The binder covers a patch of strands and connecting loops on a stalk domain-containing protein from Niameybacter sp. The patch displays valines, a phenylalanine and several glycines, along with polar and charged side chains. A 71-residue minibinder lies across it, using helices 2 and 3.

Target sequence: DFVKVGTKNTEDLPNAAAAKEIVLTVGSKEYTVNKEAKTADAAAYIDANNRTMVPVKFIAEEFGKLDFGTVNGVGTVTVFKDGAVLQFQNGSNIMNKNGIAIPMDTAVVIKDGRTYVPFKYVADGLGIGFSFDPATKSITFTNQVK

Starting binder: QNPDALSPADLAELNGAEREMYRNFLRWYYRFFRRQLPGESDFEIRRMTRREVVAIMRKYLAYKREREGQQ

Co-folded model of the target and the binder:
Amino acid sequence: DFVKVGTKNTEDLPNAAAAKEIVLTVGSKEYTVNKEAKTADAAAYIDANNRTMVPVKFIAEEFGKLDFGTVNGVGTVTVFKDGAVLQFQNGSNIMNKNGIAIPMDTAVVIKDGRTYVPFKYVADGLGIGFSFDPATKSITFTNQVK
Amino acid sequence: QNPDALSPADLAELNGAEREMYRNFLRWYYRFFRRQLPGESDFEIRRMTRREVVAIMRKYLAYKREREGQQ
Repeated sequence: DFVKVGTKNTEDLPNAAAAKEIVLTVGSKEYTVNKEAKTADAAAYIDANNRTMVPVKFIAEEFGKLDFGTVNGVGTVTVFKDGAVLQFQNGSNIMNKNGIAIPMDTAVVIKDGRTYVPFKYVADGLGIGFSFDPATKSITFTNQVK
Repeated sequence: QNPDALSPADLAELNGAEREMYRNFLRWYYRFFRRQLPGESDFEIRRMTRREVVAIMRKYLAYKREREGQQ
């Protein structure tokens, strides 16, 4: 009789497991997740349109799940989070959110095997909070917002 | 498993908003040619096939199942 397995102690899943904060700095491959230091394979940068472009992994893998594939022969990045499916294609300024096209003011860039997105659109699309500290050029992402 | 349709069991796992998501992906496949931003051709945007839409929704469901299994 193991009906208690589903009610077994949720100490491993409480608020701490649900809370997430990511801090990254423009130009740096170093970032933190819940203050734990990590190194990424690419750094955020500011593009010619003065938009901060973030490797999608900073956001997607920590708050959701990242998938790489193709759609109709075009390299496509998909981000899954509860209630959200976002899709991006190289060179496109369209974010497909839950099947609805949302125009962005800059295009997705894939370079050196890495996908860069304008972070505000992606964070907004996933329903996660963000802030920017101009003194340090640091971006904070959190799922404990609003 | 049918690459062109979600099974009834899979459909039952989607809530109302997620079913609307599925319908919006299918409309993107069928309807995005009808209304475009000013200056765009109806045929400039490559569409997902129905099979591709179903594949994406299955990956989304797999993600949900993984999150639920971590409770």

All structures and outcomes here are computed predictions, and none has been checked by experiment. Each round makes its swaps on the best design so far and is compared with it.

Round 1 makes Y60->I/E66->D in helix 3, and the predicted change in binding is a large decrease. Beforehand, Y60 rests on target F80 and V85 and hydrogen-bonds to the backbone of target G83, while E66 forms a salt bridge with target K65. The variant cannot be placed reliably. Isoleucine lacks the ring and hydroxyl, and aspartate has less reach, so either could contribute.

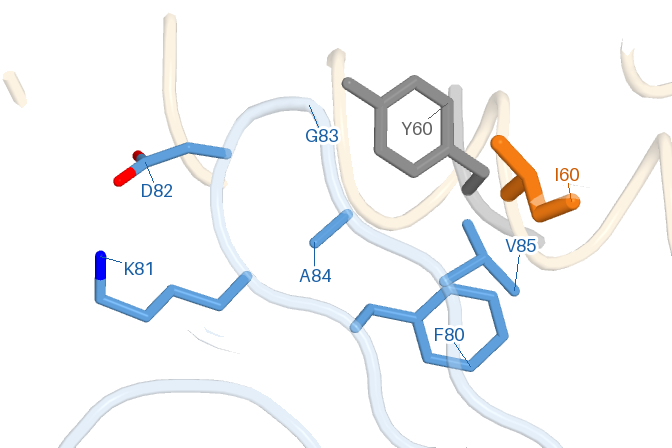
Y60->I near target F80, G83 and V85, with the old side chain gray, the new one orange and target residues blue. The close-ups each come from a single predicted structure, whose polar contacts are dashed; only those that persist from model to model count as bonds in the text.

Carrying Y60->L/E66->N in round 2, the binder is predicted to be much weaker. L60 still meets target F80 and V85 but cannot make the hydrogen bond, and neutral N66 loses the salt bridge. New contacts elsewhere, including binder R67 pairing with target D82, apparently do not compensate.

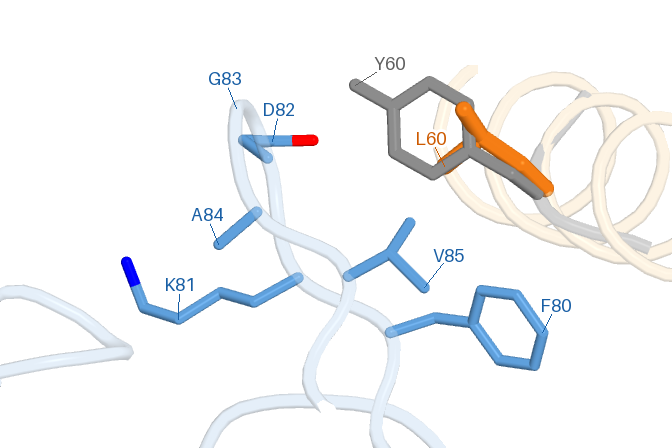
Y60->L beside target F80, G83 and V85.

Round 3, Y63->E/E66->Y in helix 3, is flagged for a predicted affinity loss. Y63 spreads over target G64, K65, F80 and K81, whereas glutamate keeps only K65 and F80. Y66 finds no lasting partner. Moving the acid to position 63 seems a poor trade for the ring's coverage and the original salt bridge.

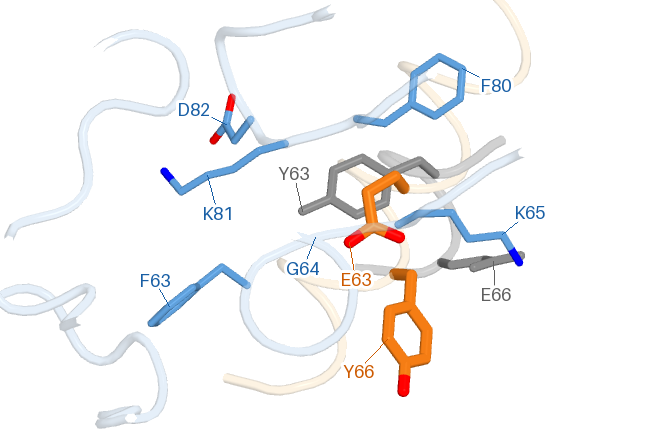
Y63->E/E66->Y near target G64, K65, F80 and K81.

For Y60->F/E66->D in round 4, modelled binding is lower. F60 covers target F80, G83 and V85 without the hydrogen bond, and D66 falls away from target K65. The loss is milder than in round 1, which differs only at position 60, suggesting that a flat ring suits this spot better than branched isoleucine.

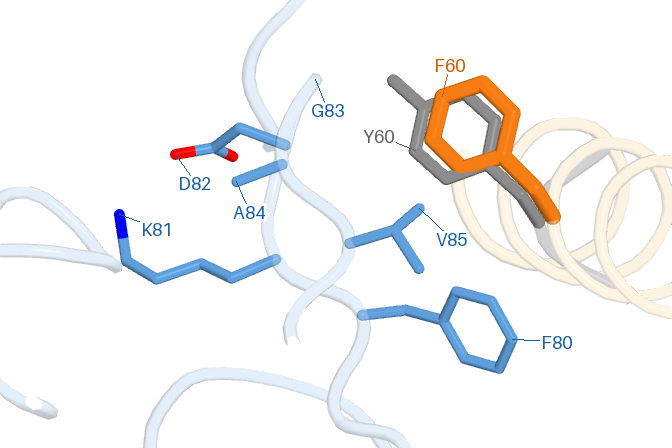
Y60->F beside target F80, G83 and V85.

Round 5 makes E18->R/R46->Y, in helices 2 and 3, and the computed change in binding is a large decrease. E18 sits near the like-charged target D82, and R46 leans on target V74. Reversing that charge looks helpful on paper, yet no dependable complex emerges, and the old contacts do not explain why.

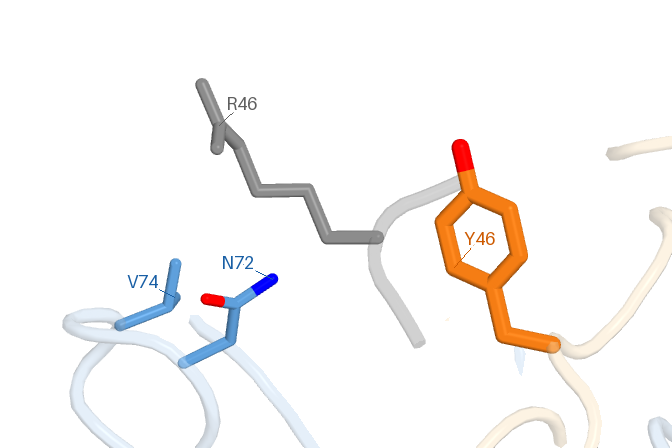
R46->Y near target N72 and V74, with the variant laid onto the earlier design's pose.

With W28->L/Y60->N in round 6, the binder is expected to be far weaker. W28, in helix 2, lies against target A101, while leucine only grazes target N96 and G99. N60 stays by target F80 and V85 but loses the backbone hydrogen bond, and the binder shifts. Removing both rings probably leaves too little nonpolar surface.

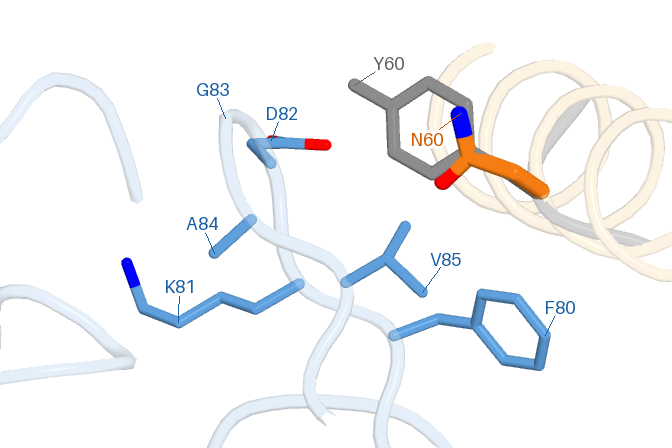
Y60->N beside target F80, G83 and V85.

Round 7, Y60->W/Y63->W, draws a flag for a large predicted affinity loss. Both tyrosines adjoin target F80, and with tryptophans the binder has no trustworthy placement. Larger rings one helical turn apart may crowd this site.

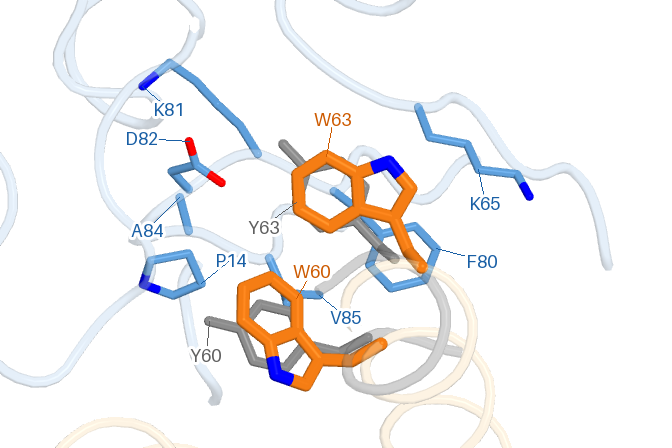
Y60->W/Y63->W near target K65, F80, K81 and V85.

For L37->I/I56->P in round 8, predicted binding is much higher. Position 37, in a loop, makes no lasting target contact either way. I56, in helix 3, brushes target T78, F80, V85 and Q87, and proline brushes only F80 and Q87. The binder settles differently: in helix 2, F25 gains target Q87 and N96, and Y29 reaches target V71, while E18 leaves target D82. Proline may reshape helix 3 and allow this fit, though the swaps are not tested separately. Both are carried forward in the new best design so far.

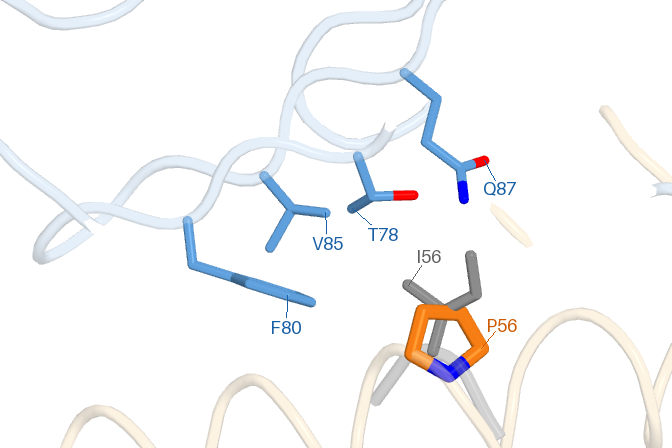
I56->P near target T78, F80, V85 and Q87.

Round 9 makes F25->L/Y29->W in helix 2, and the predicted change in binding is a decrease. F25 spans target V85, Q87, N96, N98 and G99, but leucine retains only the last two. W29 preserves tyrosine's contact with target V71 and hydrogen bond to target Q87. Reduced coverage at position 25 is a plausible cause, although binder F32, F33 and E66 also lose contacts.

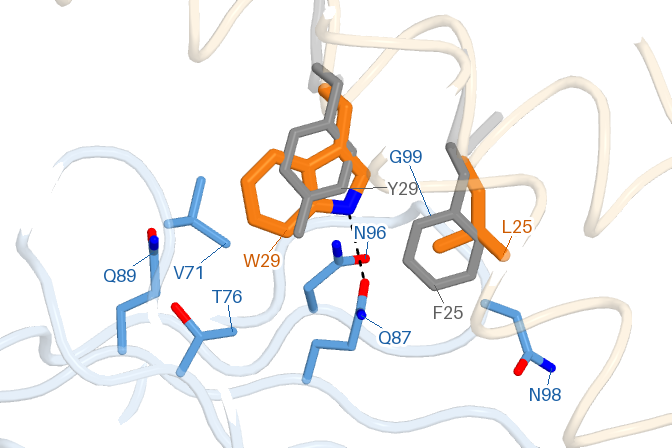
F25->L/Y29->W near target V71, Q87, N96, N98 and G99.

Carrying W28->Y/F32->W in round 10, the binder is predicted to be much weaker. In the best design so far, these helix 2 residues meet the target at N96 (W28) and at V71 and Q89 (F32). The variant has no reliable bound arrangement, so ring size and shape may matter even among aromatics.

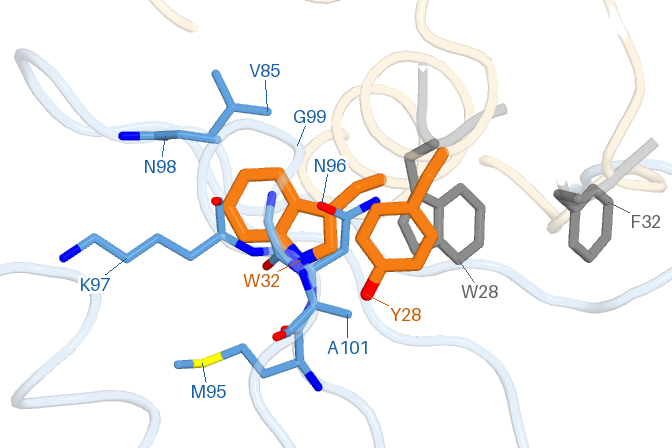
W28->Y/F32->W with target N96, G99 and A101, the variant laid onto the earlier design's pose.

Round 11, M21->S/Y29->S in helix 2, is flagged for a steep drop in modelled affinity. M21 nestles against target V85 and N98, and Y29 links target V71 and Q87. No convincing complex forms with the serines, which are presumably too short and polar to cover those valines.

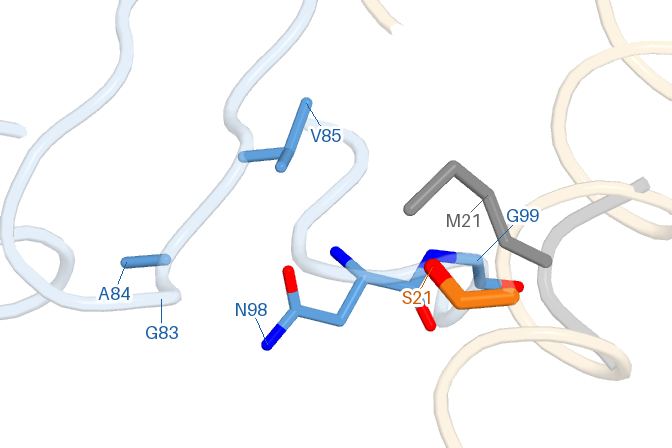
M21->S beside target V85 and N98.

For F32->N/R67->N in round 12, computed binding is far lower. F32 shields target V71, while R67, late in helix 3, only skims target D82. The variant's position is uncertain. Losing the nonpolar ring may matter more, but losing a positive charge beside an acid could also count.

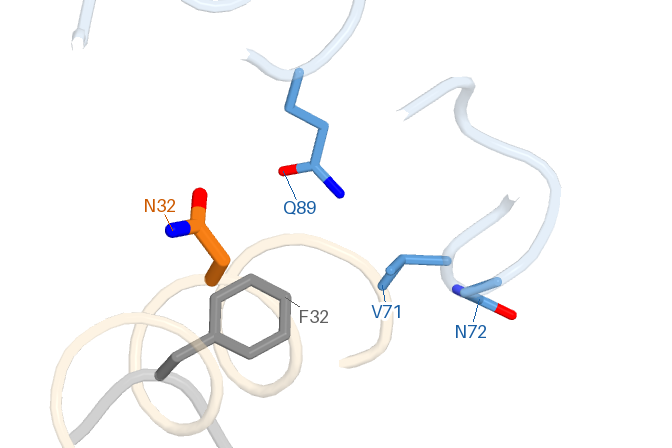
F32->N near target V71, N72 and Q89.

Round 13 makes N24->F/E52->D, in helices 2 and 3, and the predicted change in binding is a large decrease. N24 sits against target G99 and I100, and E52 against target V71. The variant does not dock reliably. A bulky ring may not fit against the glycine loop, and aspartate brings its charge closer to the binder's backbone.

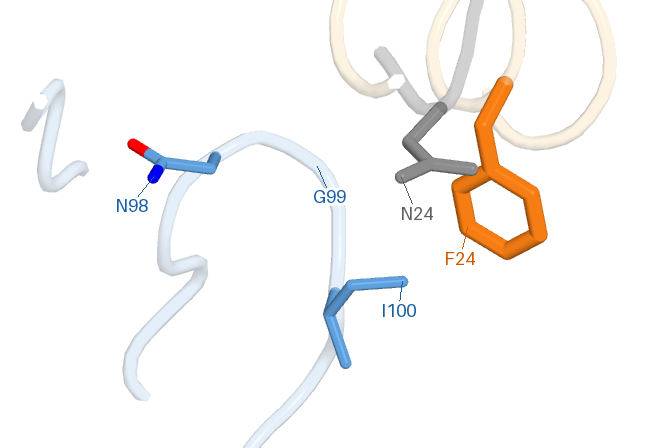
N24->F near target N98, G99 and I100, with the variant laid onto the earlier design's pose.

With Y29->R/Y60->K in round 14, the binder is expected to be far weaker. The tyrosines cover target V71 and the target's F80, G83 and V85 patch, respectively. Their flexible, charged replacements give no dependable complex, plausibly because these surfaces are largely nonpolar.

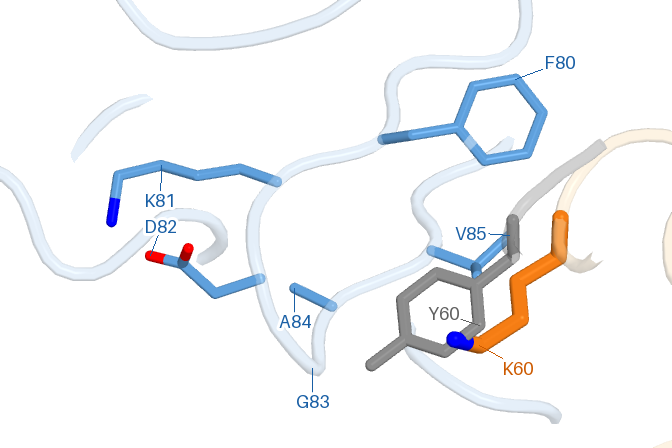
Y60->K beside target F80, G83 and V85.

Round 15, E52->P/Y60->F in helix 3, is flagged for a predicted affinity loss. P52 still meets target V71, and F60 matches tyrosine's contacts, so the contacts leave the loss unexplained. A second proline in this helix or the missing hydroxyl could be responsible.

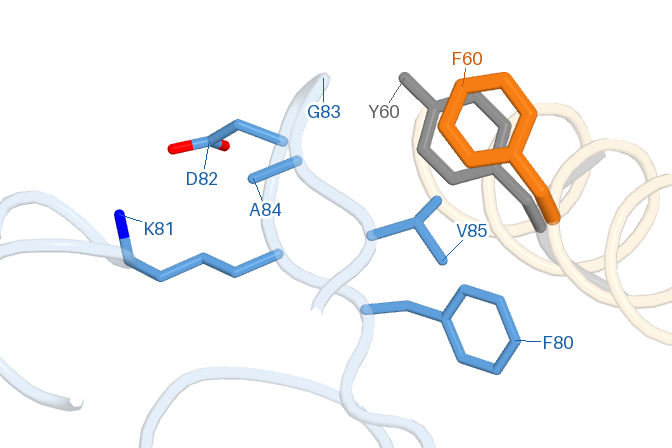
Y60->F beside target F80, G83 and V85.

For E52->R/Y60->H in round 16, modelled binding is much lower. R52 stays on target V71 and H60 on target F80, G83 and V85, while binder F33 loses target N72. So little changes that the size of the loss is hard to explain, though histidine's smaller, more polar ring may suit the patch poorly.

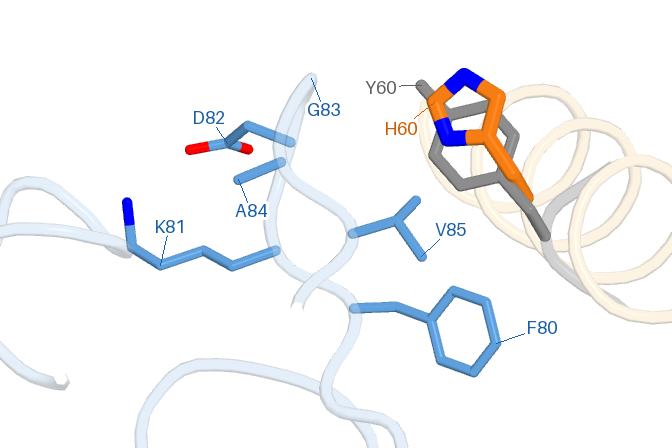
Y60->H beside target F80, G83 and V85.

Round 17 makes M21->Y/K59->H, and the computed change in binding is a large decrease. K59, in helix 3, lies along target F80 and forms a salt bridge with target D67, which short, mostly neutral histidine is unlikely to keep. Tyrosine may also fit target V85 and N98 less well than flexible methionine. The variant has no credible placement to distinguish these ideas.

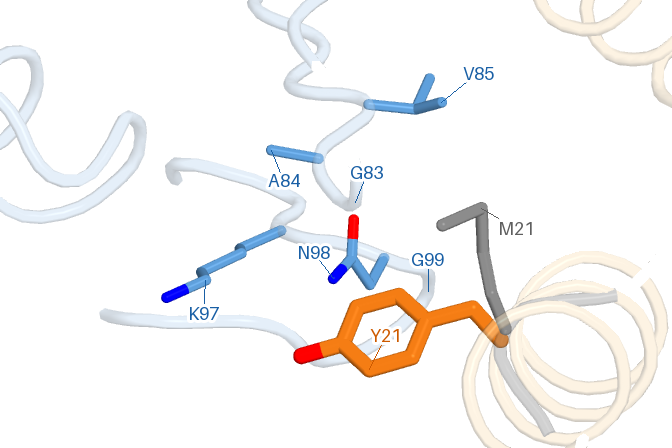
M21->Y near target V85 and N98, with the variant laid onto the earlier design's pose.

Carrying F25->L/Y29->D in round 18, the binder is predicted to be much weaker. Both rings near target Q87 are gone, and no reliable complex results. Round 9 shares L25 and loses less, so aspartate fares worse than tryptophan at position 29, probably because it is too short and charged to span target V71 and Q87.

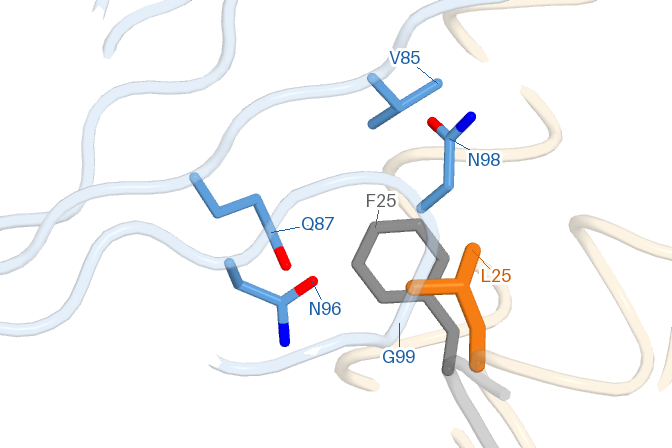
F25->L near target V85, Q87, N96, N98 and G99.

Round 19, Y29->W/E52->N, is flagged for a predicted affinity gain. W29 keeps the hydrogen bond to target Q87 and moves from target V71 to V74, as does binder F32. N52 holds glutamate's contact with target V71 and adds hydrogen bonds to that residue's backbone and to target N72. Binder W28 also gains target G99 and A101. The neutral amide and broader ring plausibly both help, and W29's presence here hints that L25 was the burden in round 9. Both swaps are kept.

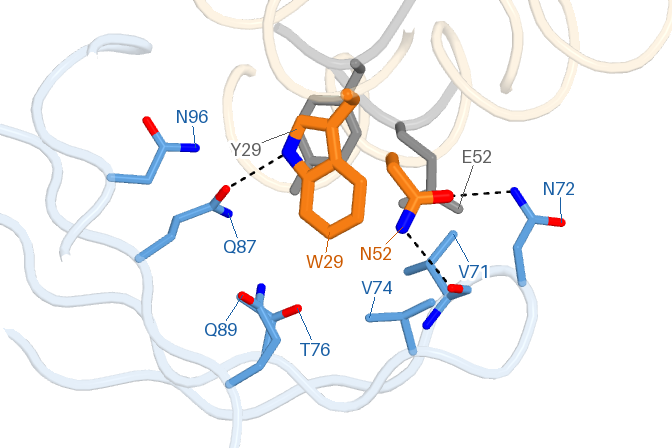
Y29->W/E52->N near target V71, N72, V74 and Q87.

The best design overall carries Y29->W/L37->I/E52->N/I56->P. It has a confidently modelled interface and is predicted to bind far better than the start.

Final binder: QNPDALSPADLAELNGAEREMYRNFLRWWYRFFRRQIPGESDFEIRRMTRRNVVAPMRKYLAYKREREGQQ

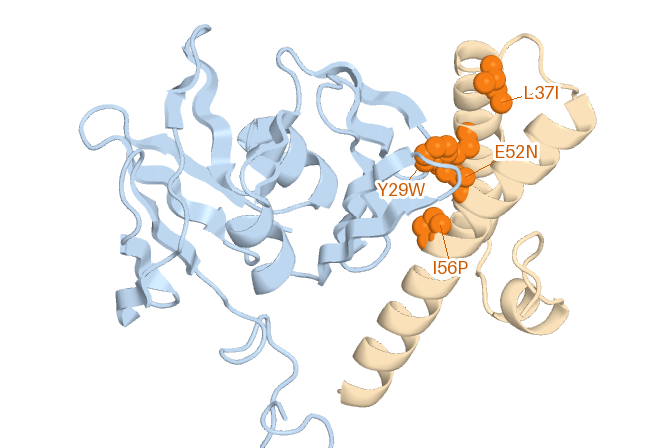
The whole final complex, with the target pale blue, the binder pale orange and side chains that differ from the start as orange spheres.

The predictions favor a broad, largely aromatic face on helix 2. Binder F25 covers the target from V85 and Q87 to the N98 and G99 loop, and W28 reaches target N96, G99 and A101. W29, F32 and F33 gather around target V74, with W29 also hydrogen-bonding to target Q87. Flexible M21 meets target V85, and compact N24 lies against target G99 and I100.

On helix 3, they favor a neutral amide at 52 for target V71 and N72, proline at 56 (tested only together with I37), and tyrosines at 60 and 63 around target F80. Complementary charges finish the interface: binder K59 with target D67, binder E66 with target K65, and binder R67 with target D82.

Since every swap comes paired, the warnings are inferences. The predictions disfavor small or charged residues in place of the interface rings, tryptophans at both 60 and 63, bulk at 24, and shorter or uncharged replacements for the salt-bridge partners.